# Reshaping a nanobody's interface with a phospholipid transport protein

The target was the phospholipid transport system transporter-binding protein from Moraxellaceae.

Target sequence: MSNVATLTMQNTRLHLGGVVHFDNAEKVCQDGLELLKKSPNPLIVDMQALESSSSVVIAILLRWMRAANQAQQRLCIANMPDKLRAIVRVSGLTDAFSEVD

Starting nanobody: QVQLAETGGGLVQPGGARTLSCAASESILSFDNMGWYRQAPGKPRELVAEIKSSGSTKYGDSLKGRFTISRDNAANTVNLQMNNLAPEDTALYYCNAVRSRGRRVKIYWGQGTQVTVSS

The two are predicted to dock like this:
């Protein structure tokens, strides 16, 4: 699979897909912050197409959640990968993220 | 199972007005918020209006001033008053309702009601 991350708004969800790694993380984060400004409430980040799971993704989610809260919006996660969920748990963040089916 | 039913759609002339109603199978006060969204052909679904359980409201950026969301507790409906309608308001209008239980969020959608604005 390509080392490309994708971020698209579709059907009221922000779809995060592909591979997020150190080299592209800041661009993904900034692109998401811009898309959040025009997003419905709750903002749903859908990860079904996400191919990588790392603490970099968690850092991006926390920045997006912080921005959403400042705009009085709620950020929710859909389709969190099992690998990412495990990293969330060992990072002590089990209760940090709201999830939607 | 929560069910939402939209009514009030139909054909309307430019400049006209219309009220949409969303009836819920459970008390509308039991949800964190309810709202109206719309989707025109070939476009993504967008927020029209939202009302929180507190009564506070939020509107889509381009729609403020023409549309008003409100609750009718006696009828158990959330209503959208639309004024000065234009052809660009033609869309399928959906009601939704949001409920949280802990960190789990559930979002319920109605089937939608069509509003068509044409001369």
């Amino acid at each position: 699979m390509s080392n490309v991350a994708t971020l698209t708004m579709q059907n009221t969800r922000l779809h995060l897909g592909g591979v997020v790694h150190f080299d592209n993380a800041e661009k993904v984060c900034q692109d998401g912050l811009e898309l959040l400004k025009k997003s419905p409430n709750p903002l749903i980040v859908d990860m079904q197409a996400l191919e990588s799971s790392s603490s970099v993704v968690i850092a991006i989610l926390l920045r997006w959640m912080r921005a959403a809260n400042q705009a009085q919006q709620r950020l929710c996660i859909a389709n969190m990968p099992d690998k990412l969920r495990a990293i969330v748990r060992v990072s002590g963040l089990t209760d940090a993220f709201s999830e939607v089916d | 199972q929560v069910q939402l039913a939209e009514t009030g759609g139909g054909l309307v002339q430019p400049g006209g007005a219309r009220t949409l109603s969303c009836a819920a199978s459970e008390s509308i006060l039991s949800f964190d918020n309810m709202g109206w969204y719309r989707q025109a052909p070939g476009k993504p679904r967008e927020l029209v209006a939202e009302i929180k359980s507190s009564g506070s409201t939020k509107y889509g950026d381009s729609l403020k001033g023409r549309f008003t969301i409100s609750r009718d507790n006696a009828a158990n409906t959330v209503n959208l008053q639309m004024n000065n309608l234009a052809p660009e308001d033609t869309a399928l209008y959906y009601c939704n309702a949001v409920r949280s239980r802990g960190r789990r969020v559930k979002i319920y959608w109605g089937q939608g009601t069509q509003v068509t604005v044409s001369s």

The site spanned the target's K38–P42 stretch, Q72, R74, C76, R85 and the C-terminal segment T94–D101. Numbering is sequential along each chain, not an antibody scheme, and every change was to the binder. All structures and outcomes here were computed, so real binding may differ.

## 1. S53R

S53, in CDR2, had no stable contact with the target. With arginine there, predicted affinity was essentially unchanged. The longer side chain found no partner either, and the starting design remained the baseline.

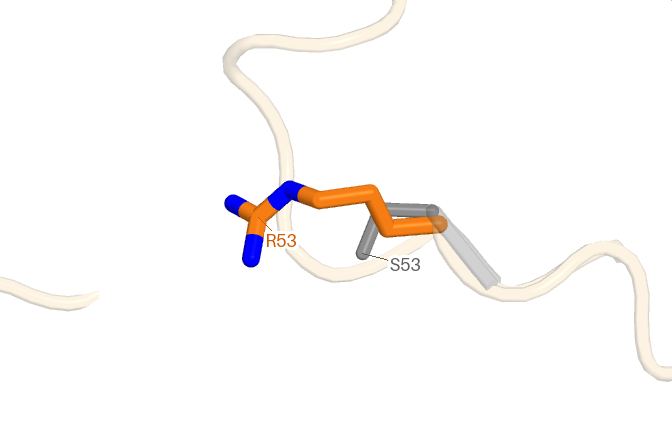
S53R, with the old side chain gray and the new one orange; target residues, blue in close-ups, are too distant to appear. Dashes in these pictures mark polar contacts in a single prediction; the text follows the consensus of the predictions, so the two can differ.

## 2. E50K, K52Y, I107A

In CDR2, E50 rested against target N41, while K52 grazed N41 and Q72. I107, in CDR3, lay against target P42, I44 and V100.

Predicted affinity fell sharply, and the binder could not be placed reliably. Alanine may have left a hydrophobic gap, though the CDR2 changes could also have been responsible.

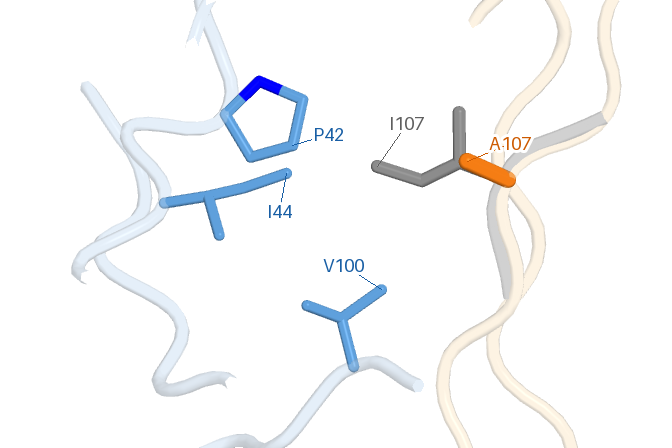
I107A, overlaid on the baseline pose, beside target P42, I44 and V100.

## 3. E50T, R104M, V105M

E50 touched target N41. In CDR3, R104 formed salt bridges with target E99 and D101, while V105 contacted C76 and V100 and hydrogen-bonded to E99 backbone to backbone.

This design was predicted to bind much more weakly and had no dependable binding geometry. Methionine cannot replace R104's salt bridges, which offered one explanation.

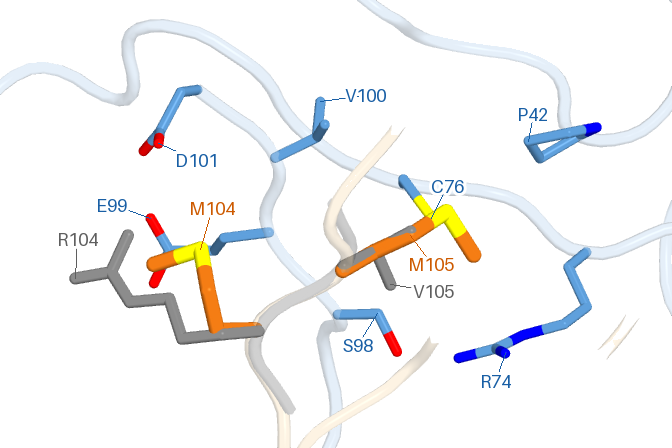
V105M and R104M near target C76, E99, V100 and D101.

## 4. E50T, R103D, R104K

Alongside E50's contact with target N41 and R104's salt bridges, this design altered R103 in CDR3. That arginine lay along target D95, F97 and S98 and hydrogen-bonded to the backbone of D95, A96 and E99.

The modelled interface deteriorated severely, leaving the binder's position uncertain. Lysine preserved the charge at 104, but aspartate at 103 may have been repelled by this acidic segment.

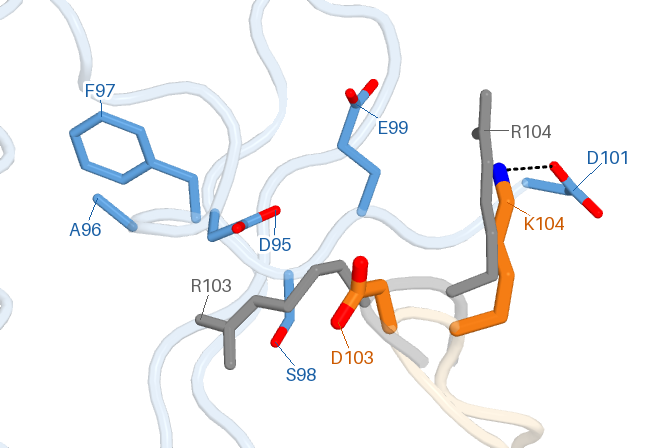
R103D and R104K near target D95, E99 and D101.

## 5. S100T, R103S

The binder's S100, in CDR3, only brushed target R74, whereas R103 ran along D95–E99.

Predicted affinity was far lower, with no convincing placement. Serine was probably too short to replace arginine's contacts, although threonine's effect was not separated.

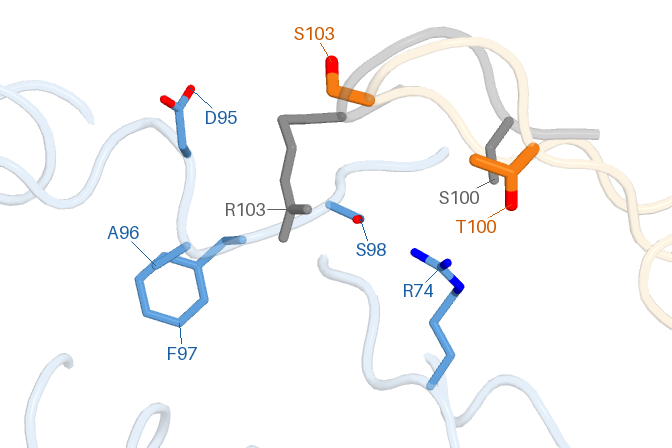
R103S and S100T near target R74, D95 and F97.

## 6. E50Y, V98M, I107Q

E50 met target N41, the binder's V98 in CDR3 touched target P42, and I107 covered P42, I44 and V100.

Together, the changes were expected to hurt greatly, and no reliable complex emerged. Polar glutamine may have suited that nonpolar patch poorly, or the larger tyrosine and methionine may have crowded the interface.

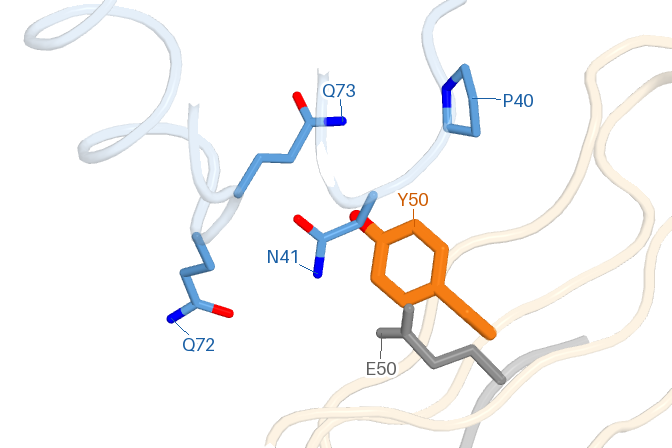
E50Y near target P40, N41, Q72 and Q73.

## 7. E50A, R104P

E50 bordered target N41, and R104 paired with target E99 and D101.

Predicted affinity decreased steeply, and the binding mode became unclear. Proline removed the positive charge and may have distorted CDR3, but alanine's share was unknown.

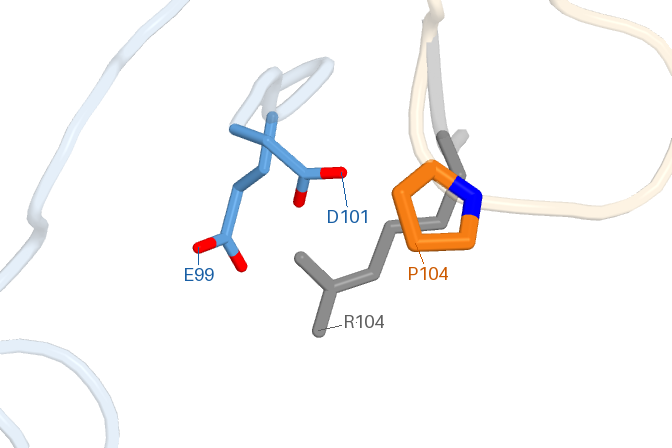
R104P beside target E99 and D101.

## 8. R103K, I107F

R103 followed target D95–E99, and I107 sat on target P42, I44 and V100.

This design was predicted to bind much more tightly and became the baseline. The binder shifted: F107 kept P42 and V100, left I44, and reached R74 and C76. Framework residues Y37 and P44 gained contacts along target K38–P42. K103 retained hydrogen bonds to the D95 and E99 backbone but touched less of the segment. The broad aromatic ring plausibly filled its patch better, though neither change was tested alone.

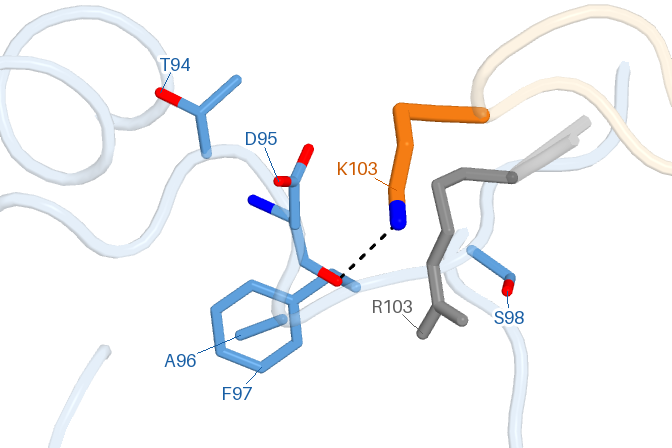
R103K beside target T94–S98.

## 9. E50R, Y59R, K103E

In CDR2, E50 now lacked a stable partner and Y59 skimmed target Q72. K103 hydrogen-bonded to the backbone of target D95 and E99.

The modelled interface deteriorated badly, with no trustworthy arrangement. Glutamate may have been repelled by the target's acids, and the added arginines by target R74.

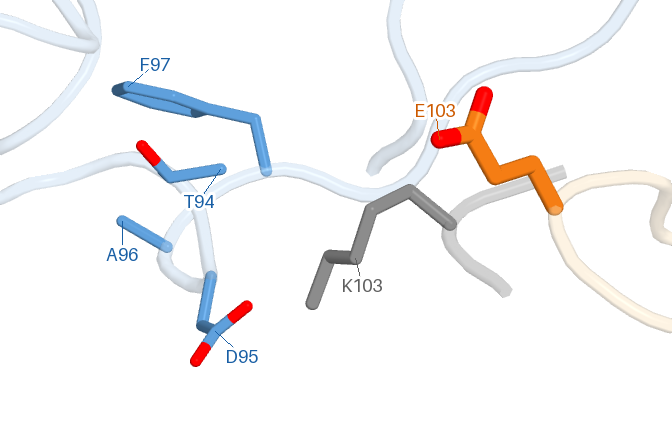
K103E, overlaid on the baseline pose, beside target T94–F97.

## 10. Y59L, K103R, V105I

Y59 made only glancing contact with target Q72, and K103 lay against target D95. V105 was down to its backbone bond with target E99.

Predicted affinity increased, and all three changes were carried forward. I105 kept that bond and nestled against target C76, S98 and V100, probably helped by its extra carbon. The restored R103 formed a salt bridge with E99, which R104 lost, and approached the like-charged R85. The backbones of binder L59 and D61 hydrogen-bonded to target Q72. Any of these could have contributed.

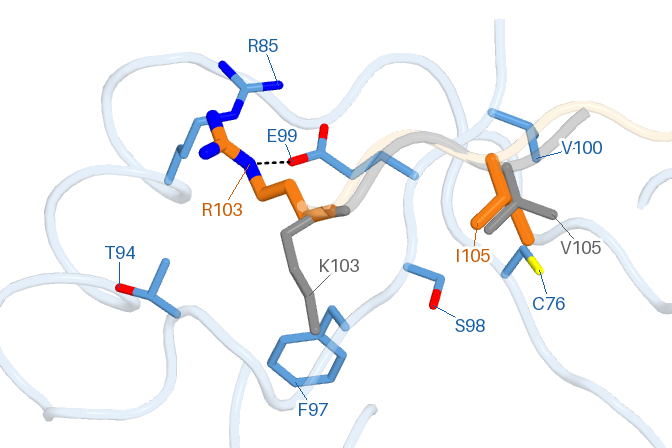
K103R and V105I near target C76, R85 and S98–V100.

## 11. K58R, F107I

K58, in CDR2, leaned on target Q72, while F107 spanned target P42, R74, C76 and V100.

The pair was expected to hurt considerably. The binder moved, R58 met target Q73, and I107 returned to P42, I44 and V100. The framework contacts gained in design 8 disappeared, suggesting that the ring had supported that orientation.

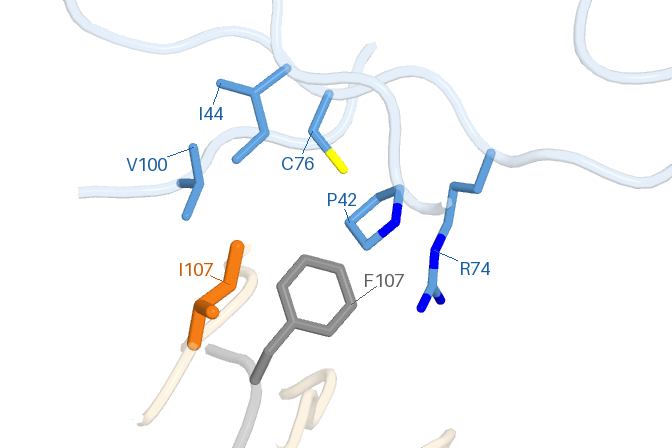
F107I among target P42, I44, R74, C76 and V100.

## 12. L59Y, I105V, F107V

L59 had a backbone bond to target Q72. I105 and F107 together covered target P42, R74, C76, S98 and V100.

Predicted affinity was lower. The binder shifted, and Y59 lost its hold on Q72. V105's side chain reached only C76, and V107 only P42. The smaller residues probably underfilled the patch, though the contacts did not explain why this loss was milder than design 11's.

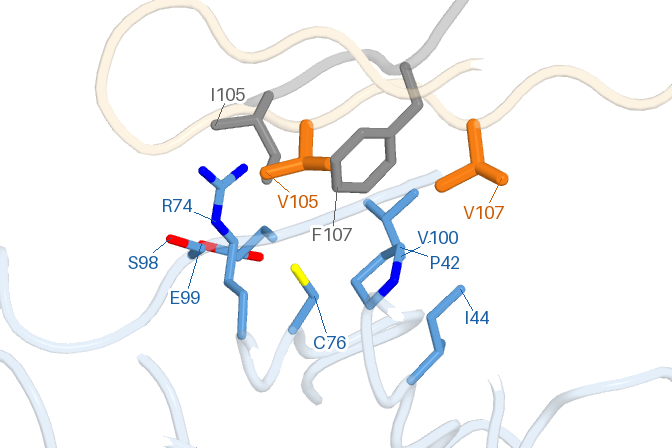
I105V and F107V near target P42, C76 and V100.

## 13. R104N

R104 formed a salt bridge with target D101, close to the like-charged R85.

This change alone made predicted affinity drop sharply and left the binder without a credible placement. Short, neutral asparagine could not form the salt bridge, which apparently mattered more than any repulsion from R85.

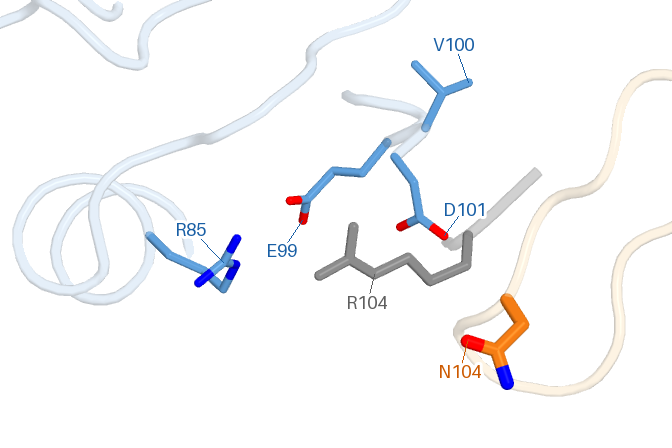
R104N, overlaid on the baseline pose, near target R85, E99 and D101.

## 14. N33Q, I105V, F107I

N33, in CDR1, just reached target R74, while I105 and F107 covered the patch around target C76 and V100.

The design was predicted to bind far more weakly. In a shifted orientation, Q33 hydrogen-bonded to target N41, V105 lost S98, and I107 touched only I44 and V100. As in designs 11 and 12, removing the ring coincided with losing design 8's framework contacts.

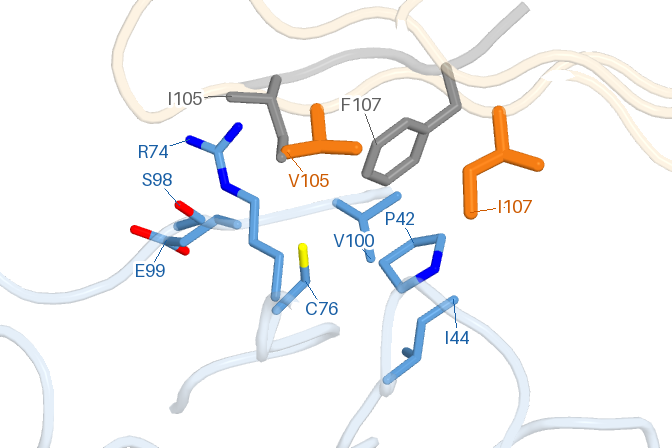
I105V and F107I near target I44, C76 and V100.

## 15. L59Q, R103P, I105K

L59 bonded to target Q72. R103 and I105 both paired with the backbone of target E99, and I105 also contacted C76, S98 and V100.

Predicted affinity plunged, and no clear binding mode remained. Proline lacks a backbone NH and may have disrupted the pairing, while lysine brought charge to a largely nonpolar patch.

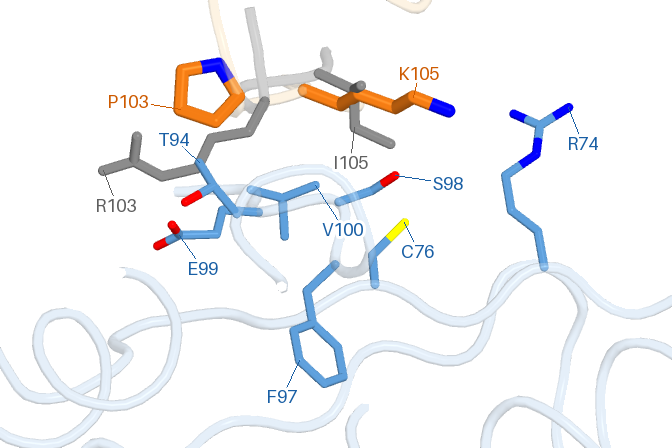
I105K and R103P near target C76 and S98–V100.

## 16. N33E

N33 sat at the edge of contact with target R74.

With glutamate, the modelled interface improved, and the change was kept. E33 formed a salt bridge with R74, so added reach and a complementary charge were the likely reasons. Binder R104 also regained its salt bridge with target E99.

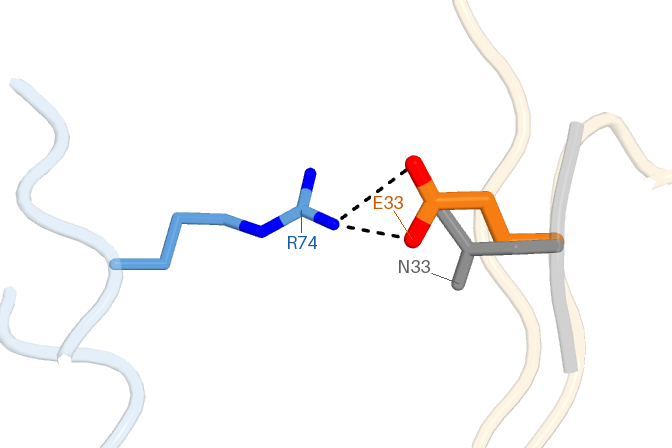
N33E beside target R74.

## What this target wants from a binder

Design 16 was the best overall. It carried N33E, Y59L, V105I and I107F, had a confidently modelled interface, and was predicted to bind much more tightly than the start.

Final nanobody: QVQLAETGGGLVQPGGARTLSCAASESILSFDEMGWYRQAPGKPRELVAEIKSSGSTKLGDSLKGRFTISRDNAANTVNLQMNNLAPEDTALYYCNAVRSRGRRIKFYWGQGTQVTVSS

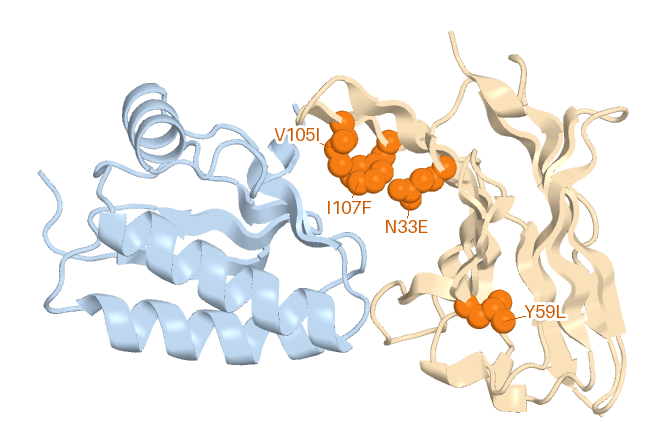
The final complex, with the target pale blue, the binder pale orange and side chains that differ from the start as orange spheres.

The predictions favored a CDR3 that paired with target E99 through the backbone at 103 and 105, with isoleucine at 105 and phenylalanine at 107 covering the patch around target P42, C76 and V100. They also favored a long, basic side chain at 103 and arginine at 104, facing target E99 and D101.

Around target R74, acidic residues were preferred: both E33 and E50 formed salt bridges with it in the final model. Binder K58, L59 and D61 held target Q72, while framework Y37, P44, R45 and W109 supported the K38–P42 stretch.

The predictions argued against removing R104's charge, placing acids or proline at 103, and putting smaller or polar residues at 105 and 107. Only the preferences for E33 and R104 were backed by single changes; the rest were inferred from combinations.